# Fitting a small helical binder to a charged, aromatic surface

How does a small protein hold on to helices lined with lysines, arginines and aromatic rings? The charged groups are comfortable in water, so a binder has to offer them something in return for covering them, while also fitting against the rings. That was the problem posed by a ribonuclease R winged-helix domain-containing protein from a marine sediment metagenome.

The target sequence was: MNTREEIINLLSKNKEPLGAKRISSELKKTNANIRKILSNLYKEGKITRAGYGKYAVLSVNVLDKLNKSVNVNVNVLDELNKSVNVEDPEAKKLINKEIRKYRKAYLQKLKASDPEAYEKMKKARREYYKRWRAKNKDYNKKWLKEYHKKHPEKFREYQNRYWLGKAMLSDQKEGDK

The starting binder, 63 residues in four helices, was: QSLLDELLDEAMDMAEEGIDPDDILDSLQDSELYDDFMDENDGDEDEFFPALDIVDNFLKRLQ

Structure prediction before any mutation:
Amino acid sequence: MNTREEIINLLSKNKEPLGAKRISSELKKTNANIRKILSNLYKEGKITRAGYGKYAVLSVNVLDKLNKSVNVNVNVLDELNKSVNVEDPEAKKLINKEIRKYRKAYLQKLKASDPEAYEKMKKARREYYKRWRAKNKDYNKKWLKEYHKKHPEKFREYQNRYWLGKAMLSDQKEGDK
Amino acid sequence: QSLLDELLDEAMDMAEEGIDPDDILDSLQDSELYDDFMDENDGDEDEFFPALDIVDNFLKRLQ
Repeated sequence: MNTREEIINLLSKNKEPLGAKRISSELKKTNANIRKILSNLYKEGKITRAGYGKYAVLSVNVLDKLNKSVNVNVNVLDELNKSVNVEDPEAKKLINKEIRKYRKAYLQKLKASDPEAYEKMKKARREYYKRWRAKNKDYNKKWLKEYHKKHPEKFREYQNRYWLGKAMLSDQKEGDK
Repeated sequence: QSLLDELLDEAMDMAEEGIDPDDILDSLQDSELYDDFMDENDGDEDEFFPALDIVDNFLKRLQ
């Protein structure tokens, strides 16, 4: 197993982020060599930065940030986004996907454990979307106009489906309609 | 099947169940369809919000 693989394996097995000094000690390699490899792995998107000269695989970094947070808020999620600083677009895409996955799992857990905090975060996201719409009214009007021009029948199709569903048609055959 | 068509289908299923439009929009933003949109658009949320706006328009017009 080469030193890169040893570093990734060590970071994957630990429950918290590690710095070059501890990795050098555990792998019996030079600090300079370990720092160089960590920098390259970070740039390639294989590991994430956790602050204070420490690194972790994405799953460990996300769990560490969540475990250390006293309050669930936008700042924790913003810190996770800042750990995504990669030059490879495909690696950035994968990291962003993993962050979204953990955000969803966290929100599901929050809904069960602290419903008031969950509703507060949901309200904040609604306000963010409202602000985005206000800033992008002209773009949105153009987008909507073009959609209706390209698909003039779509709204009527969904409207018919909606009202048929509300009428609760007991005789509706699933496979034939 | 476009991802927009899938968003509309999901939204209409929720509307038929009587779910409030604001809750429908919230649910779509937490859905696997959101992830699919983000994956197809290089993580650019600005590409998802116009689709969400079409859904919101349809929900408002159902009155």

All the structures and binding effects here came from computation, and none was measured. Each step mutated the running best and was compared with it.

## 1. P50->T

The predicted interaction between the target and the P50->T variant benefited. In the binder's fourth helix, proline had lain against target W132, Y139 and W143, and threonine kept only Y139 and W143. The contacts did not explain the gain, though removing a proline may have suited the helix. This became the running best.

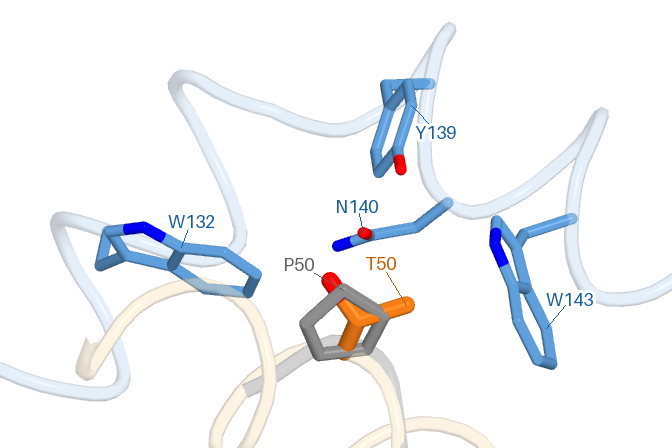
P50->T near target W132, Y139, N140 and W143, with the old side chain gray, the new one orange and target residues blue. Only one of the repeated predictions is pictured each time, with dashes for its possible hydrogen bonds; the discussion ignores those that don't recur across predictions.

## 2. E16->V

For E16->V, the prediction was essentially no change in affinity. This first-helix position gave up a salt bridge to target R161, stayed against Y162 and added contact with G165 and L169. Nonpolar packing may have offset the lost charge pair. The mutation was not kept.

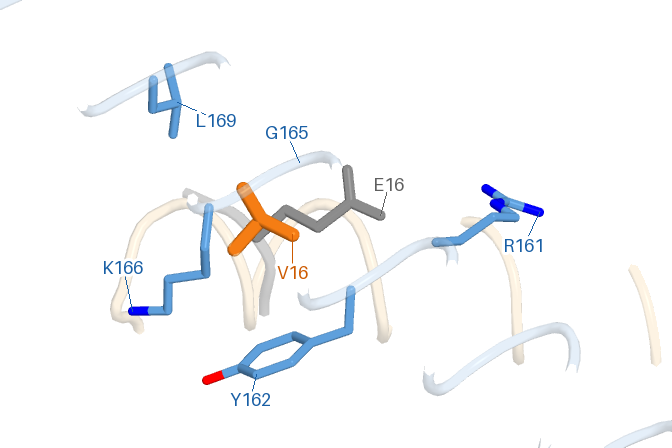
E16->V beside target R161, Y162, G165, K166 and L169.

## 3. E16->V/G43->E/D56->R

Assessed together, E16->V/G43->E/D56->R outperformed the running best in the model. Valine made the same trade as before, adding a backbone hydrogen bond to target K166. In the binder's loop, where glycine had made no steady contact, E43 reached target N96 and K97 and paired with R100. On the fourth helix, R56 replaced a salt bridge to target R133 with a like-charge contact.

The new acid seemed the most plausible help, but its effect was not isolated. All three mutations were carried forward.

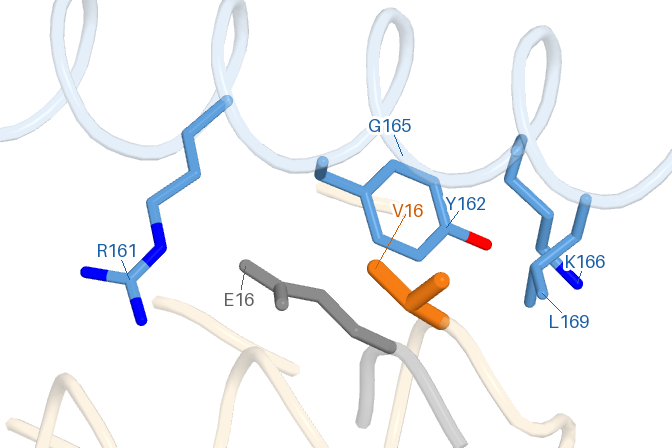
E16->V with target R161, Y162, G165, K166 and L169.

## 4. F49->L/L52->M/F58->K

In predicted binding, the F49->L/L52->M/F58->K variant was severely impaired. Along the fourth helix, L49 lost target Y128, while M52 stayed on Y129. Binder F58 had nestled among target Y147, H148, K154, F155 and Y158, and lysine retained only Y147 and F155. Putting a charge into that largely aromatic cluster was a likely cost, though the other mutations could have contributed. The set was dropped.

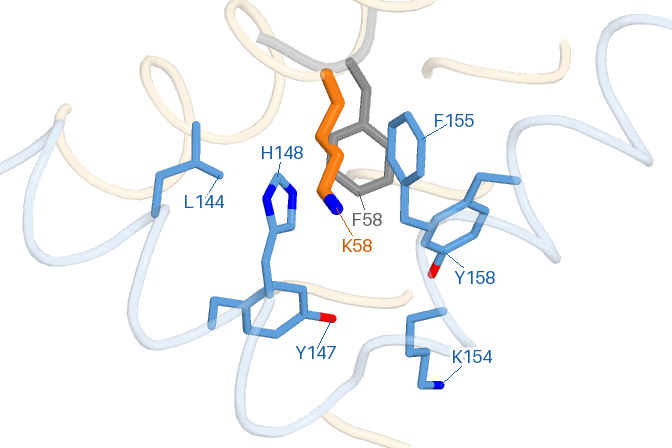
F58->K among target L144, Y147, H148, K154, F155 and Y158.

## 5. I54->Y

I54->Y weakened predicted binding to the target. Isoleucine, on the fourth helix, had rested on target Y147. Tyrosine also reached W143, L144 and H148, hydrogen bonding to the histidine. But binder N57 lost its packing against L144, and more distant hydrogen bonds disappeared, so the larger ring may have disturbed the fit. Isoleucine stayed.

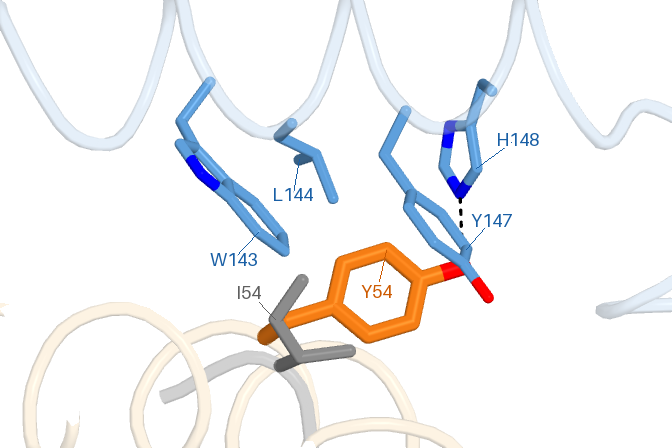
I54->Y beside target W143, L144, Y147 and H148.

## 6. D13->L/D22->E/E43->D

The modelled interaction with the D13->L/D22->E/E43->D variant was largely unaffected. Position 13, in the first helix, lost its salt bridge to target R161, while the longer E22, in the second, gained one to R126. In the loop, D43 lost target K97 but still paired with R100, suggesting that either acid could serve there. None was retained.

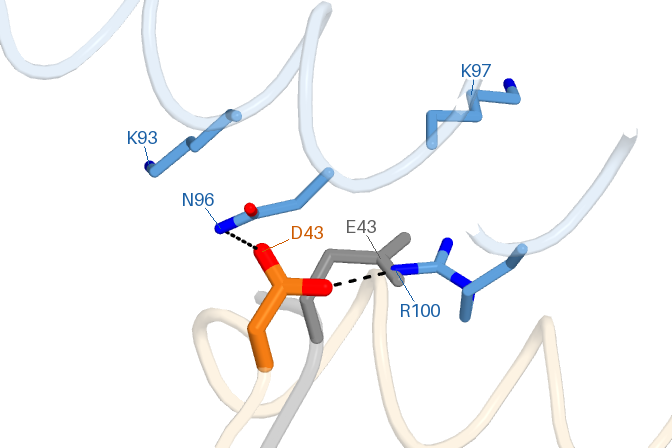
E43->D near target K93, N96, K97 and R100.

## 7. L62->V

For L62->V, the predicted outcome was about the same affinity. Near the binder's C-terminus, the shorter side chain let go of target F155, kept Q159 and Y162, and gained a backbone hydrogen bond to W163. This edge apparently tolerated a smaller nonpolar group. The running best kept leucine.

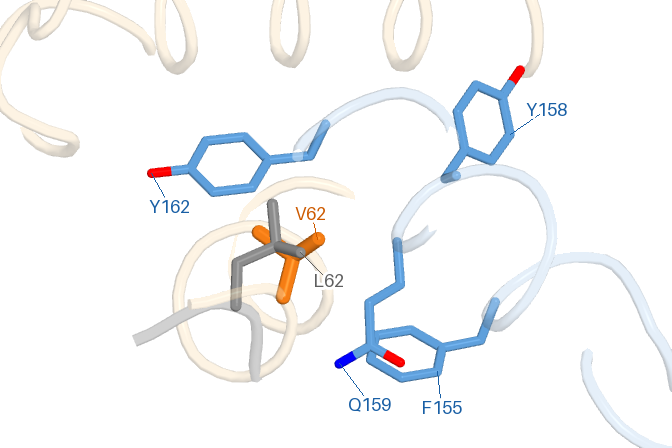
L62->V beside target F155, Y158, Q159 and Y162.

## 8. D9->S/F49->L

With D9->S/F49->L, the binder was predicted to perform like the running best. In the first helix, D9 had hydrogen bonded to target Y158 and formed a salt bridge with R161. Serine offered only a hydrogen bond to R161. L49 lost target Y128 but held Y129 and W132, perhaps enough to fill its role. Neither mutation was adopted.

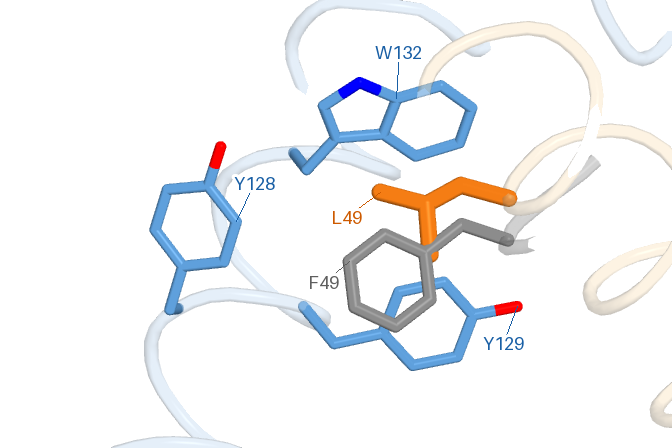
F49->L against target Y128, Y129 and W132.

## 9. E6->K/D9->E/F49->L

As for computed binding, the E6->K/D9->E/F49->L variant was about unchanged. Position 6, in the first helix, made no lasting target contact with either charge. E9 only grazed target Y158 and R161, and L49 again sat on Y129 and W132. The close contacts of binder D9 thus seemed dispensable, and the running best stood.

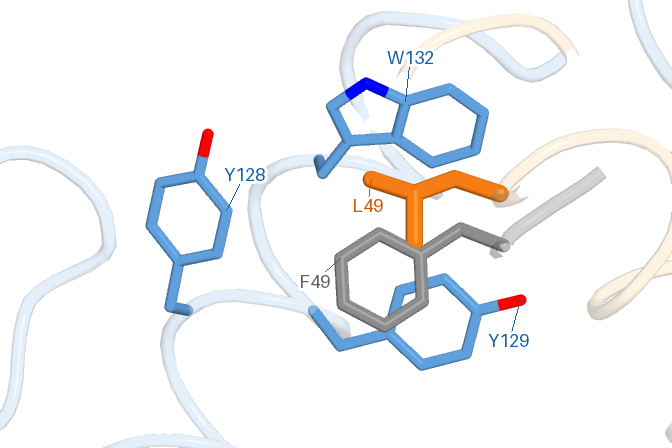
F49->L with target Y128, Y129 and W132.

## 10. D13->L

D13->L left predicted binding essentially unchanged. The salt bridge to target R161 vanished, and leucine found no steady partner. Exposed ion pairs often contribute little because water competes for both charges, which may have applied here. Aspartate remained.

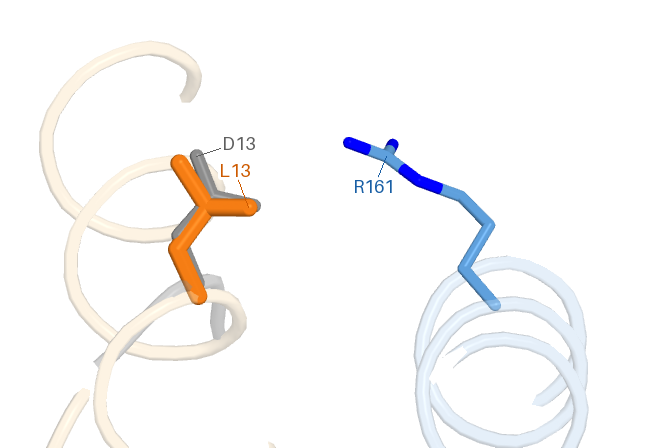
D13->L near target R161.

## 11. E43->R

The predicted interaction between the target and the E43->R variant suffered greatly. Glutamate had touched target N96 and K97 and paired with R100, whereas arginine made no stable contact. Nearby, binder D39 and D42 lost their salt bridges to target K97 and K93. A positive charge facing this basic patch probably pushed the loop away. The mutation was discarded.

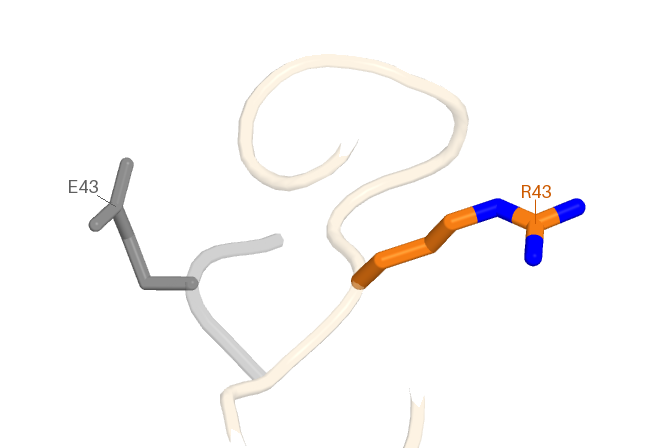
E43->R, with the old binder superimposed on the new pose and no target residue close enough to draw.

## 12. D30->E/D53->N

For D30->E/D53->N, the model predicted a gain of affinity. In the second helix, E30 kept the hydrogen bond to target Y118 and now lay against its ring, but gave up a salt bridge to R125. Binder Q29 and E45 engaged that arginine instead. In the fourth helix, N53 preserved the aspartate's contacts with target Y129 and N140, while binder N57 gained a hydrogen bond to H148.

Longer reach at 30 or removing a charge at 53 could have helped, and their effects were not separated. Both entered the running best.

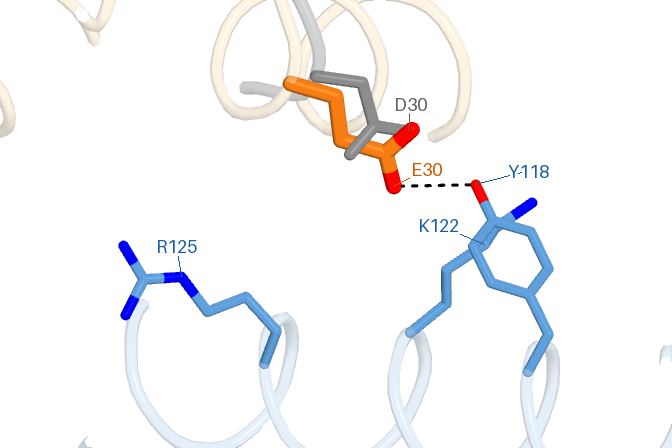
D30->E near target Y118, K122 and R125.

## 13. Q29->E/R56->F/R61->W

When assessed, Q29->E/R56->F/R61->W fell far below the running best in predicted binding. In the second helix, E29 turned a hydrogen bond with target R125 into a salt bridge, and F56 replaced the like-charge contact with packing against Y129 and R133. Both looked reasonable locally. However, W61, late in the fourth helix, abandoned target H148 and F155 for Q159, and several first-helix contacts were lost. The bulky rings may have shifted the binder, but no single mutation could be blamed. None was kept.

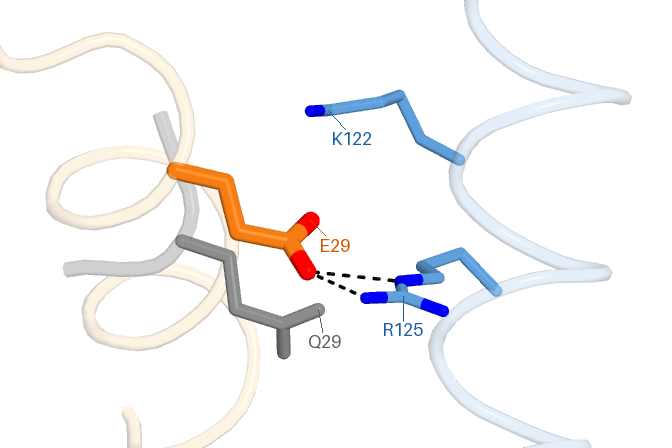
Q29->E near target K122 and R125, with the old binder superimposed on the new pose.

## 14. F49->L

Binding-wise, the F49->L variant was predicted to be much the same. Tested alone, leucine again released target Y128 and retained Y129 and W132. That suggested a ring was unnecessary here, and pointed to the mutations at 52 or 58 for the loss in step 4. Phenylalanine stayed.

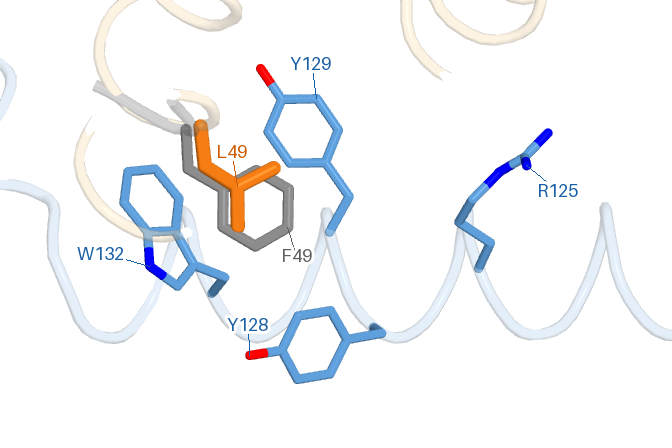
F49->L among target R125, Y128, Y129 and W132.

## 15. L52->F

L52->F sharply weakened predicted binding. Both side chains rested on target Y129, and the only other change was that binder D9 stopped packing against R161. The contacts did not account for so large a loss, though the rigid ring may have fitted poorly. Leucine was retained.

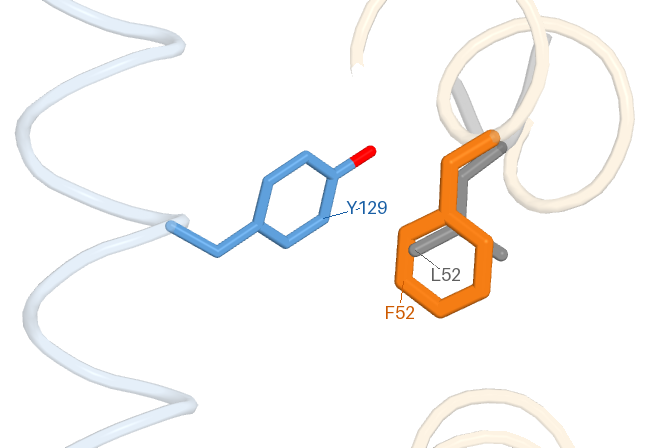
L52->F beside target Y129.

## 16. D13->T

The computed interaction with the D13->T variant was little affected. Like leucine, threonine lost the salt bridge to target R161 and made no steady contact, further evidence that this charge pair mattered little. The running best did not change.

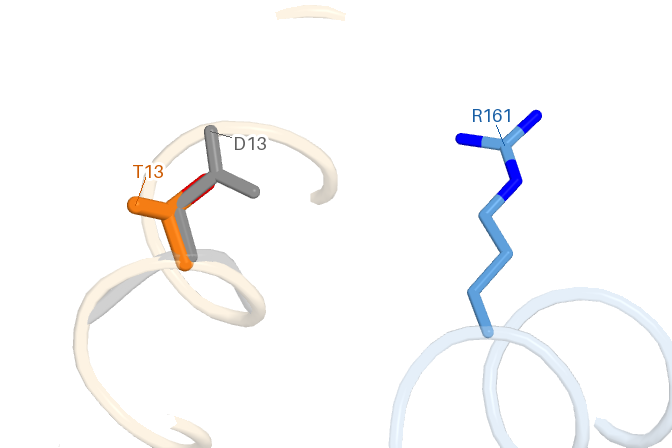
D13->T near target R161.

## 17. E17->V/F49->M/R61->H

For E17->V/F49->M/R61->H, no real change in affinity was predicted. Position 17, in the first helix, only brushed target L169 before and after. Methionine, like leucine, covered target Y129 and W132. H61 lost the hydrogen bond to target H148 but, unlike tryptophan, stayed on F155, hinting that the packing mattered more. These mutations were not carried forward.

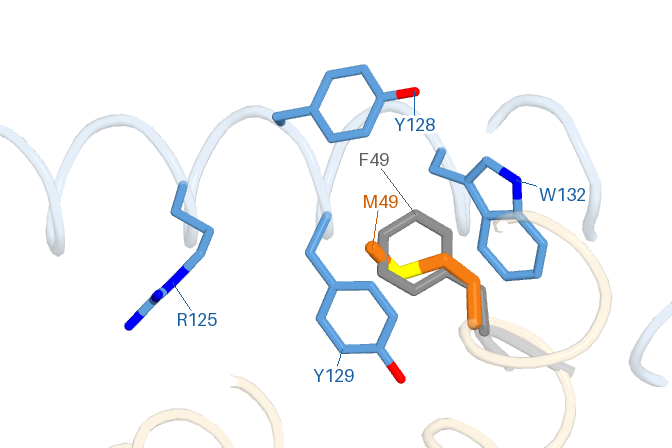
F49->M among target R125, Y128, Y129 and W132.

## 18. N57->H

With N57->H, the modelled binder performed like the running best. This fourth-helix position stayed against target L144 but lost its hydrogen bond to H148, and binder F58 also lost touch with that histidine. Neither contact appeared essential, and asparagine remained.

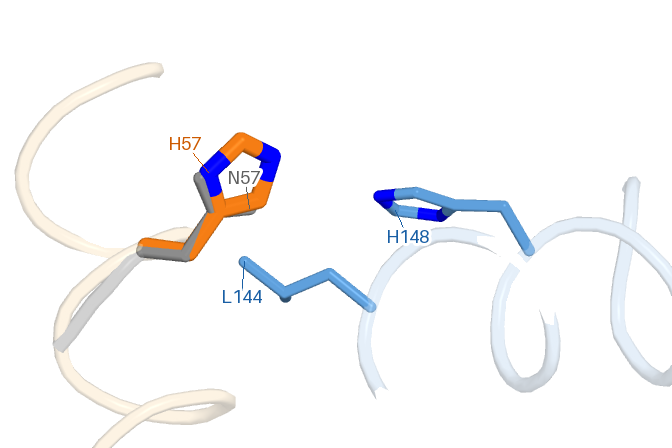
N57->H beside target L144 and H148.

## What the predictions favored

The overall best design came from step 12. It carried E16->V/D30->E/G43->E/P50->T/D53->N/D56->R and was predicted to bind far better than the start, with a confidently modelled interface.

Its sequence was: QSLLDELLDEAMDMAVEGIDPDDILDSLQESELYDDFMDENDEDEDEFFTALNIVRNFLKRLQ

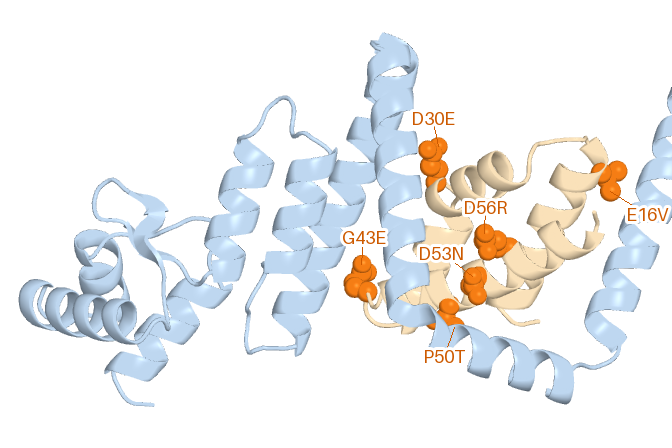
The final complex, with the target pale blue, the binder pale orange and side chains that differ from the start as orange spheres.

The predictions favored acids facing the target's basic patch at K93, K97 and R100, supplied by binder D39, D42 and E43. Either acid appeared acceptable at 43. Other acids on the binder's second helix met target R126, although the salt bridges from binder 9 and 13 to R161 seemed optional.

The binder's fourth helix covered the target's aromatic stretch. Here the predictions favored threonine over proline at 50, leucine at 52 and isoleucine at 54. Position 49 accepted phenylalanine, leucine or methionine, and 62 accepted leucine or valine. Binder F58 in the aromatic cluster, a residue at 61 that stayed on target F155, and the E30/N53 pair also looked worth keeping, though only from combined mutations.

The clearest things to avoid were arginine at binder 43 and the larger aromatic rings tried at 52 and 54. Lysine at 58 and tryptophan at 61 remained suspects. Overall, the predictions favored matching charge at the loop and snug packing along the helix over simply adding contacts.